User: The target's only tryptophan sits in a loop near its N-terminus, at the site where an antibody Fv is modelled. The target is 4a-hydroxytetrahydrobiopterin dehydratase from unclassified Pelagibacteraceae, possibly just one domain of it.

Target sequence: MEDWPKDQQGRLSKVFTFKNYRKSFAFVSQVAMLAEKKNHHPEIILDYGKVTISLISHDVQKITERDLELATQIDKIYSA

Starting Fv: VH: QVQLVQSGAEVKKPGASVKVSCKASGYTFTTKLIHWVRQAPGQGLEWMGWIDFDDGDTNYTQMFQGRVTMTRDTSISTAYMEVSRLRSDDTAVYYCARYYYDSSTLTLLIVWGKGTTVTVSS VL: QSALTQPPSASGSPGQSVTISCTGTSSDVEDGDYVSWYQQHPGKAPKLMIYEVSERPSGVPDRFSGSKSGNTASLTVSGLQAEDEADYYCSSETDNYQRVFGGGTKLTVL

This is the structural model for those sequences.
Amino acid sequence: MEDWPKDQQGRLSKVFTFKNYRKSFAFVSQVAMLAEKKNHHPEIILDYGKVTISLISHDVQKITERDLELATQIDKIYSA
Amino acid sequence: QVQLVQSGAEVKKPGASVKVSCKASGYTFTTKLIHWVRQAPGQGLEWMGWIDFDDGDTNYTQMFQGRVTMTRDTSISTAYMEVSRLRSDDTAVYYCARYYYDSSTLTLLIVWGKGTTVTVSS
Amino acid sequence: QSALTQPPSASGSPGQSVTISCTGTSSDVEDGDYVSWYQQHPGKAPKLMIYEVSERPSGVPDRFSGSKSGNTASLTVSGLQAEDEADYYCSSETDNYQRVFGGGTKLTVL
């Protein structure tokens, strides 16, 4: 599984690819439900065949363990 | 391989200061937070604070506010933790620790230093 | 310093299951999934056994499991083995990203 590079804003940002919009949307739905359960919310950008997820702890403007924990679960969803 | 290598044991008198080092080595794409945790003999773990290795920002527990200083030197990948005005109850093992994401196993891991024993006695 | 309450000791026979509790406030336990568990053998640094309430790091056997209900998190060790004899600490993260540890539980294998 590829690592999560930092974007220009200092967030952990990763692009996930899919064959079609339906699979992309299903992934977004799973990530959104995970975010609600964990009370930690990434930015999610849904495009055709592509989803971009960006993680940061907004109230401290840093990458914390909360961001790493969510990243582990997002990658598990994608690889399942 | 991610490693944290700590400086050696220290013996200090009350009122002195101690500065413990923690050198990070190995490759990682994880958070830059270095945590410091101490453990007095026969006691539990006590979180002291963290330092952000990139910008030097710190977050200390209230108990250590005003007595602890965390710094880092990015040129040698080393974090430092200094406790001033030492008392006998500061006798403890001091650990540094760092969380990282292991993308090969899709899990969170933590690396601990082996600990630095600080003894404060008259 | 600890807002997380653990029993000071627990015990079980080999092959049995033991559950260690960790009780805190809503902000420490109930409101988020930030509870973790550490195992510490004498003279050694702690080892992360569970993070995010129930997730196991690589290399931790599945006989270690975690859960929570309300303000109480639990670590369950099933199929108890001699090497499980250690101190166990729960931990959580406060709203301002400070970590807190429970007081620890000494697990004895009888």

What surrounds that tryptophan?

Model: Trp4 lies beside the target's Leu12 and Leu68. The site also takes in a loop carrying Lys62 and Ile63, a charged helix running from Glu65 past Lys76, and Lys38 on another helix. Numbering is sequential along each chain. All structures and binding effects here are computed, and none is measured.

User: With light-chain E93P, does the binder become less sticky toward the target?

Model: Yes, it is predicted to be less sticky, so the start remains the incumbent. Glu93 in CDR-L3 forms a salt bridge with target Arg66, which proline only grazes. Hydrogen bonds from heavy-chain His35 to target Glu65 and from light-chain Tyr97 to target Asp59 also go. These losses apparently outweigh removing an acid from beside Glu65.

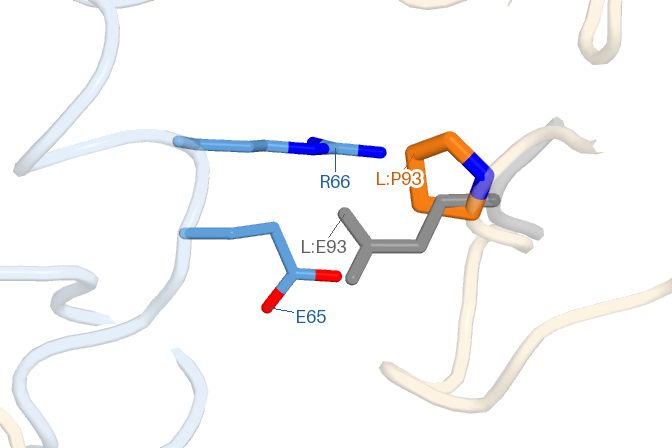
Light-chain E93P near target Glu65 and Arg66, with the old side chain gray, the new one orange and target residues blue. In every panel, a dashed line is a polar contact in that particular model; the text counts only contacts that most of the models share.

User: Would heavy-chain Y100M be considered an affinity-maturing change?

Model: No, predicted affinity stays about flat, and the incumbent stands. Tyrosine and methionine at this CDR-H3 position both merely brush target Leu68, so there seems little to gain or lose.

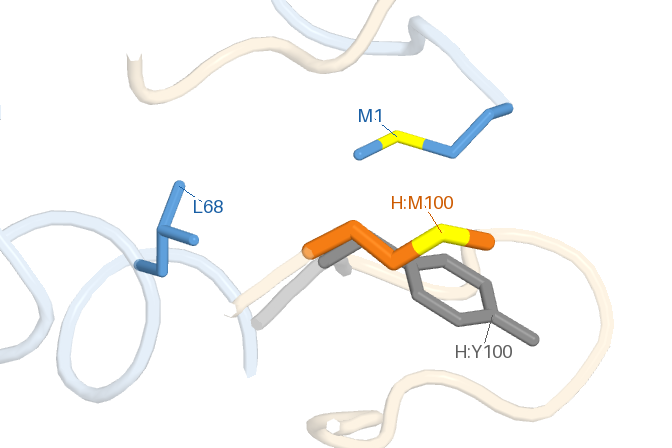
Heavy-chain Y100M with target Met1 and Leu68.

User: If we make heavy-chain S103D + light-chain D95E, do we lose affinity?

Model: Yes, computed affinity falls, and the pair is dropped. Ser103 in CDR-H3 hydrogen-bonds to target Asp3 and the backbone of Met1. Aspartate gives up those bonds and sets its negative charge beside Asp3. Light-chain position 95 stays marginal with either acid. Repulsion at 103 is the likelier cause, though this step does not separate the edits.

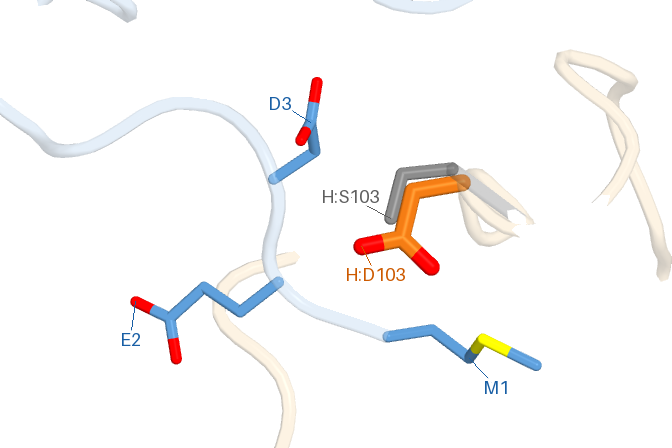
Heavy-chain S103D with target Met1, Glu2 and Asp3.

User: I'm thinking about heavy-chain H35R + L108N. Worth it?

Model: Probably not; binding is predicted to fall sharply, and the incumbent stays. His35 in CDR-H1 hydrogen-bonds to target Glu65, while Leu108 in CDR-H3 rests against target Leu68 and Glu69. The variant has no reliable pose, so its contacts cannot be read. Arginine might crowd its site, or asparagine might be too polar for the leucine's place.

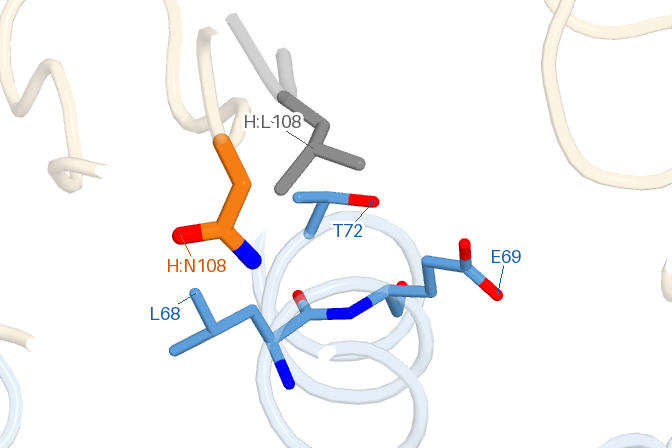
Heavy-chain L108N, laid onto the earlier design's pose, with target Leu68, Glu69 and Thr72.

User: Does heavy-chain D52Y impair binding?

Model: No, it improves predicted binding, and this variant becomes the incumbent. Asp52 in CDR-H2 forms a salt bridge with target Lys62. Tyrosine keeps contact with that lysine, extends to target Ile63 and hydrogen-bonds to its backbone. Heavy-chain Asp55 and Asp57 already pair with Lys62, so the charge at 52 is probably expendable and a ring more useful.

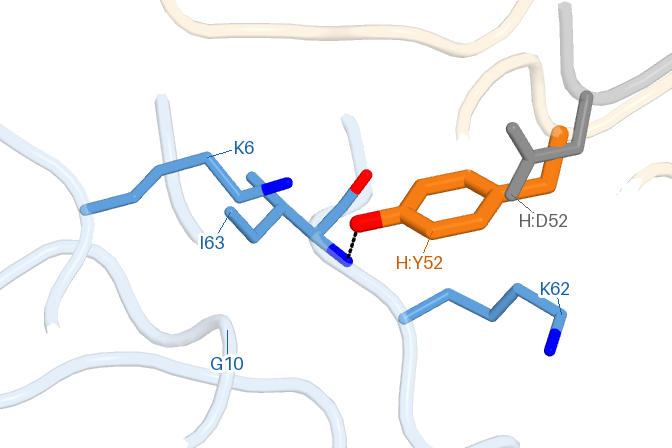
Heavy-chain D52Y with target Lys6, Gly10, Lys62 and Ile63.

User: How would heavy-chain L108S change the binder's engagement with the target?

Model: It greatly weakens modelled engagement and is discarded. No dependable pose emerges once serine replaces the leucine lying against target Leu68 and Glu69. This edit comes alone, so it suggests that the position needs nonpolar bulk, which would also fit the earlier result with asparagine.

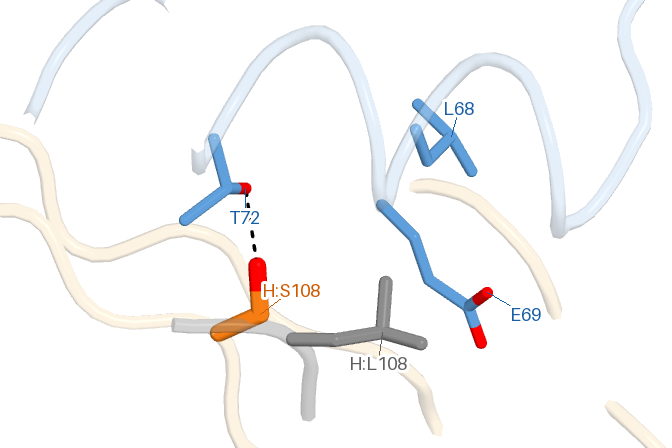
Heavy-chain L108S with target Leu68, Glu69 and Thr72.

User: Does light-chain D33L make the binder less sticky?

Model: Yes, far less sticky in the prediction, so the incumbent holds. Asp33 in CDR-L1 forms a salt bridge with target Lys38. Leucine is similar in size but cannot pair with a charge, and the variant's placement becomes uncertain. I infer that this pairing helps seat the light chain.

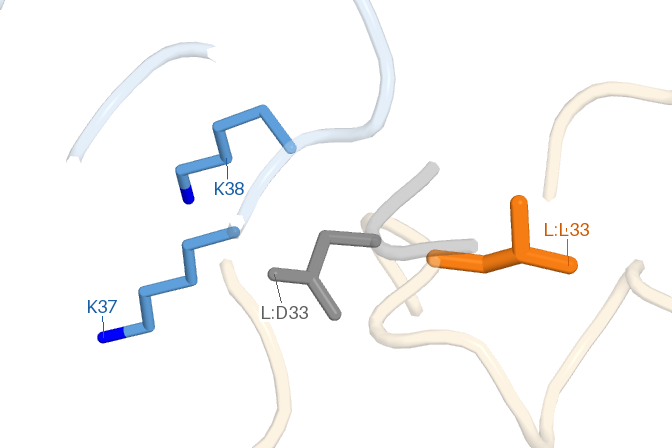
Light-chain D33L with target Lys37 and Lys38.

User: Would heavy-chain K32Y + light-chain D31N count as affinity-maturing?

Model: Yes, the pair matures predicted affinity and both edits join the incumbent. Lys32 in CDR-H1 hardly reaches target Lys6, a like charge. Tyrosine lies against target Lys6, Leu12 and Ile63 and hydrogen-bonds to Glu2, although neighbouring heavy-chain Thr31 lets go of target Leu68. Light-chain position 31 has no lasting contact before or after. The ring's new packing is a plausible explanation, but neither edit is tried alone.

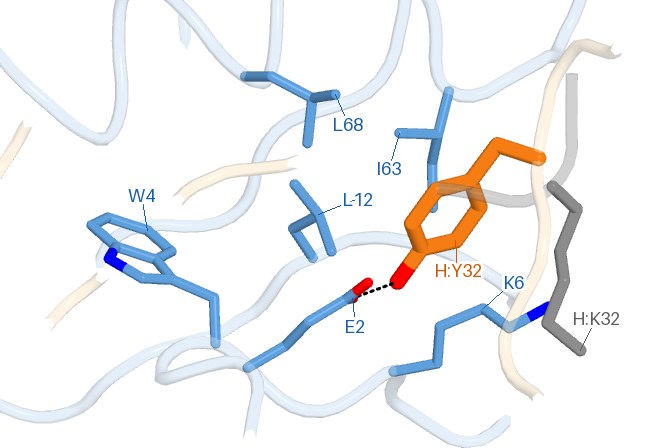
Heavy-chain K32Y with target Glu2, Trp4, Lys6, Leu12, Ile63 and Leu68.

User: If we make light-chain V53E + P57S, do we lose affinity?

Model: No, affinity is expected to be roughly kept, and the edits are not carried forward. Neither CDR-L2 position holds the target before or after. Elsewhere, heavy-chain Ser103 and Leu106 gain contact with target Met1, while light-chain Glu55 loses its hydrogen bond to target Gln73.

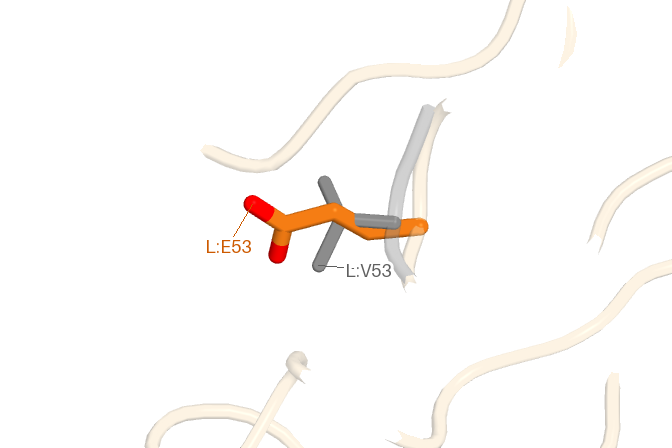
Light-chain V53E, with no target residue close enough to be drawn.

User: What about light-chain T94W? Is it worth making?

Model: Probably not; binding is predicted to fall, so threonine stays. The backbone of Thr94 in CDR-L3 hydrogen-bonds to target Arg66, whereas tryptophan makes no stable contact. Light-chain Asp33 also loses its salt bridge to target Lys38. The bulky ring may disturb how these light-chain loops sit.

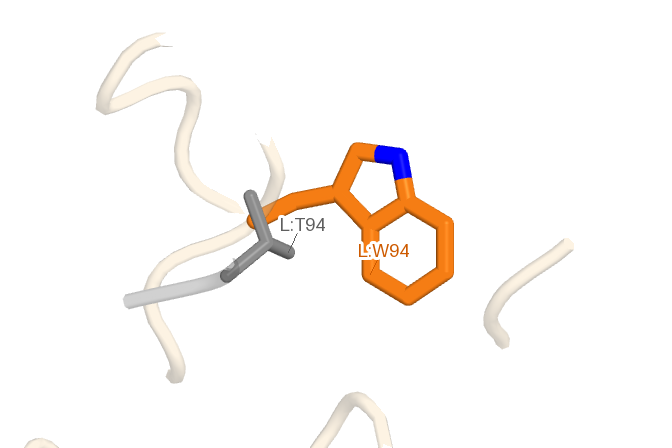
Light-chain T94W, with no target residue near enough to appear.

User: Does heavy-chain L106S impair binding?

Model: Yes, modelled binding is impaired, and the incumbent is unchanged. Leu106 in CDR-H3 spans target Asp75 and Lys76, but serine reaches only Lys76. The bond from light-chain Glu55 to target Gln73 also goes. Serine is probably too short to cover this stretch of helix.

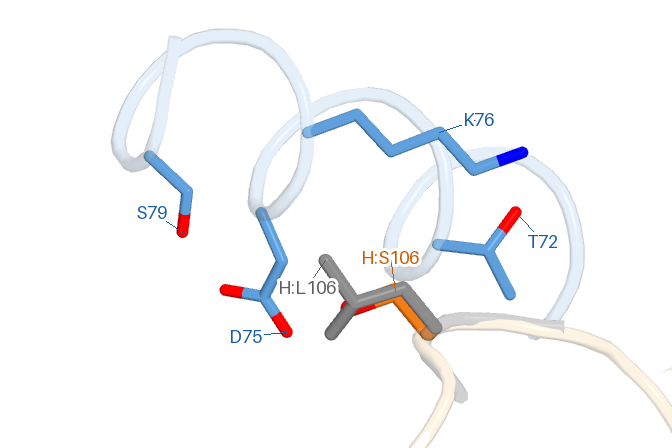
Heavy-chain L106S with target Thr72, Asp75, Lys76 and Ser79.

User: How would heavy-chain L106D change engagement?

Model: It weakens predicted engagement, so leucine stays. Aspartate still touches target Lys76 but forms no salt bridge with it, and it replaces the packing against target Asp75 with a like charge. Together with serine, this suggests that covering the surface matters more here than offering the lysine a partner.

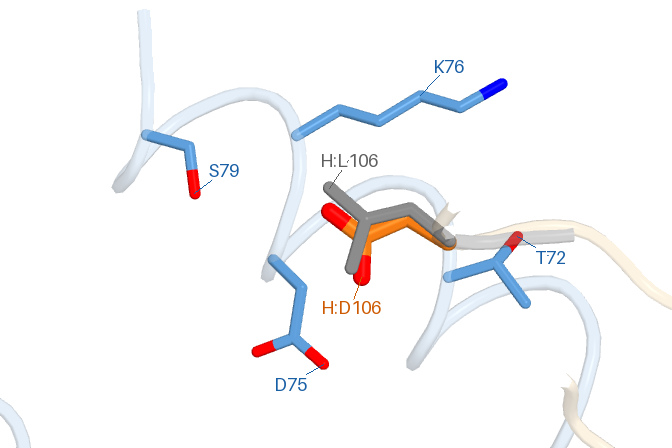
Heavy-chain L106D with target Thr72, Asp75, Lys76 and Ser79.

User: With heavy-chain Y27Q + L33F + Y101E, does the binder become less sticky?

Model: Yes, it is computed to be much less sticky, and none of the edits is kept. Tyr101 in CDR-H3 lies against target Trp4, Ala71, Thr72 and Asp75, hydrogen-bonding to the last. Glutamate loses all that and sits near target Glu69. In CDR-H1, Phe33 adds target Glu65 and Leu68 to leucine's contact with Thr64, while position 27 stays out of contact. The pose shifts, and heavy-chain Tyr32 leaves target Lys6 and Ile63. An acid at 101 looks ill suited, but the larger ring at 33 could contribute.

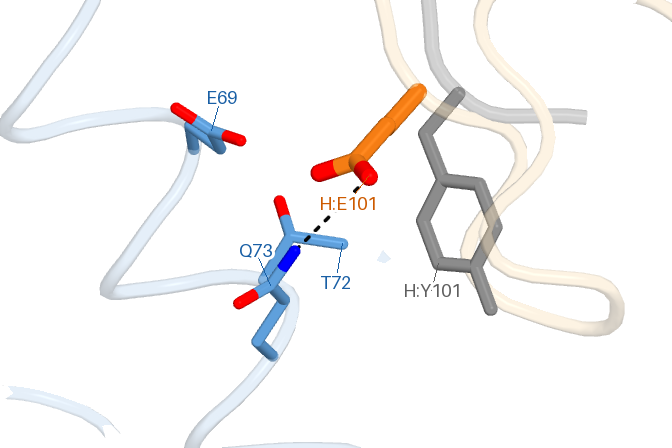
Heavy-chain Y101E, with the old binder laid onto the new pose, near target Glu69, Thr72 and Gln73.

User: Is heavy-chain T30L an affinity-maturing change?

Model: No, expected affinity is about level, and the incumbent remains. Thr30 in CDR-H1 skims target Glu2 and Lys6, and leucine skims only Lys6. Added hydrophobicity at this edge seems to find little to bury.

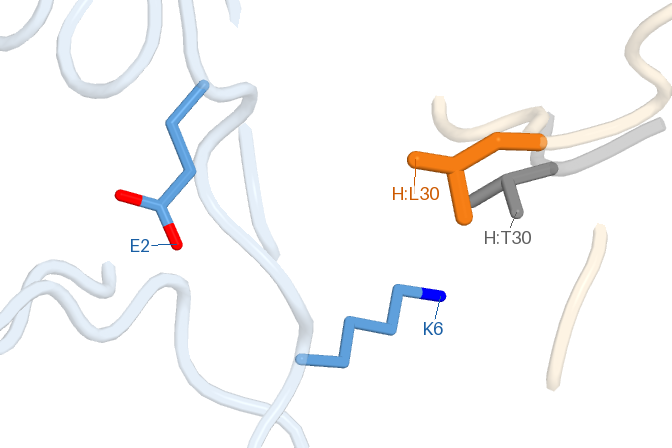
Heavy-chain T30L with target Glu2 and Lys6.

User: If we make heavy-chain Y52D + L106K + light-chain E93L, do we lose affinity?

Model: Yes, predicted affinity falls steeply, and the set is dropped. Asp52 regains its salt bridge to target Lys62 but gives up Ile63. Lys106 touches target Asp75 and Lys76, as leucine does. Leu93 contacts target Arg66 without a salt bridge, and, as with proline there, heavy-chain His35 loses its bond to target Glu65. Earlier steps make the edits at 52 and 93 likely contributors, leaving lysine's own effect unknown.

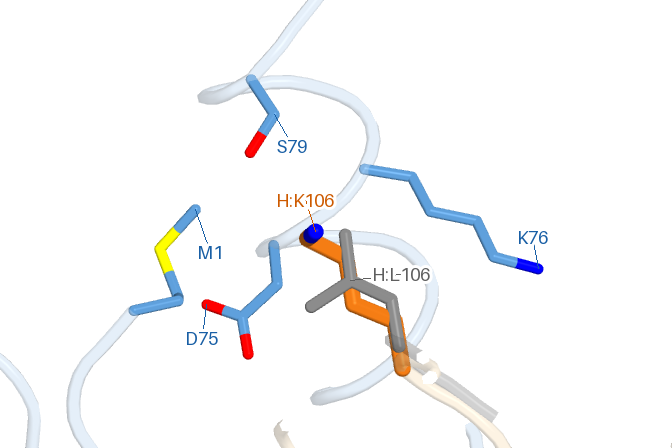
Heavy-chain L106K with target Met1, Asp75, Lys76 and Ser79.

User: I'm considering heavy-chain Y101M + L109G + light-chain T94N. Worth it?

Model: Probably, yes. A gain in binding is predicted, and this variant becomes the incumbent. Met101 keeps tyrosine's contacts with target Trp4 and Thr72, gives up Ala71 and Asp75, and reaches Leu12 and Leu68. A flexible nonpolar chain may fit this hydrophobic patch better. Position 109 in CDR-H3 has no lasting target contact either way, and Asn94 preserves the backbone bond to target Arg66. Methionine changes the contacts most, but the gain belongs to the edits together.

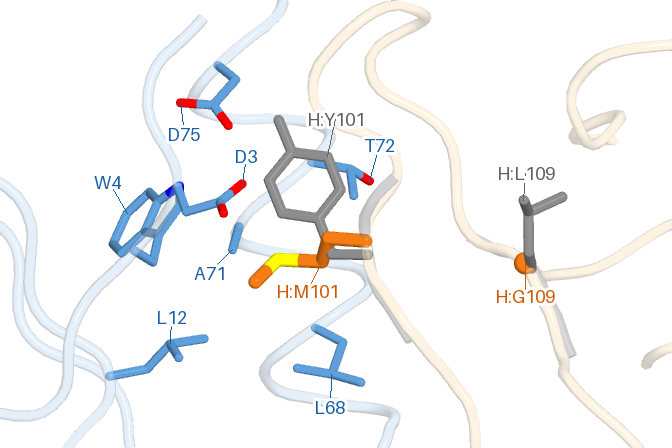
Heavy-chain Y101M + L109G with target Asp3, Trp4, Leu12, Leu68, Ala71, Thr72 and Asp75.

User: Which design is best overall?

Model: That incumbent, which carries heavy-chain K32Y + D52Y + Y101M + L109G and light-chain D31N + T94N. It is predicted to bind far better than the start, and its interface is modelled with confidence.

Final Fv: VH: QVQLVQSGAEVKKPGASVKVSCKASGYTFTTYLIHWVRQAPGQGLEWMGWIYFDDGDTNYTQMFQGRVTMTRDTSISTAYMEVSRLRSDDTAVYYCARYYMDSSTLTLGIVWGKGTTVTVSS VL: QSALTQPPSASGSPGQSVTISCTGTSSDVENGDYVSWYQQHPGKAPKLMIYEVSERPSGVPDRFSGSKSGNTASLTVSGLQAEDEADYYCSSENDNYQRVFGGGTKLTVL

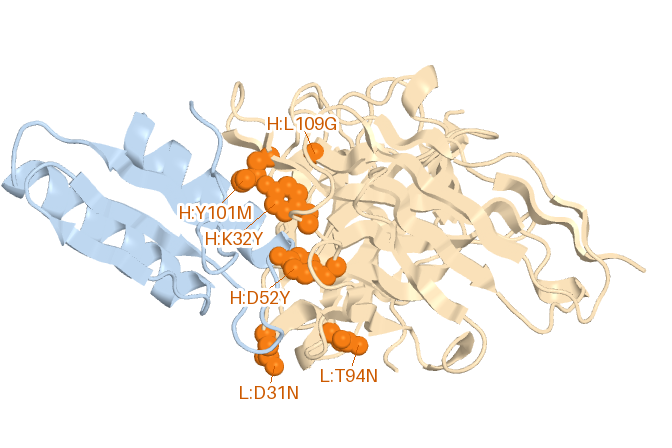
The whole final complex, with the target pale blue, the binder pale orange and side chains that differ from the start as orange spheres.

User: What does this target want from a binder?

Model: The predictions favor nonpolar cover over the target's Trp4, Leu12, Ile63 and Leu68. Heavy-chain Tyr32, Met101 and Leu108 supply it, along with Tyr52, which also bonds to the Ile63 backbone. Heavy-chain Leu106 extends the cover to target Asp75 and Lys76.

Around that patch, they favor acids facing the target's bases: light-chain Asp33 at Lys38, light-chain Glu93 at Arg66, and heavy-chain Asp55 and Asp57 at Lys62. Heavy-chain His35 and Ser103 provide hydrogen bonds to target Glu65 and Asp3, and a compact residue suits light-chain position 94.

They disfavor small polar residues at heavy-chain 106 and 108, tryptophan at light-chain 94, and removing the acids at light-chain 33 and 93. New acids near target Asp3, Glu69 or Asp75 also accompany weaker predicted binding, while edits that still only skim the target change little.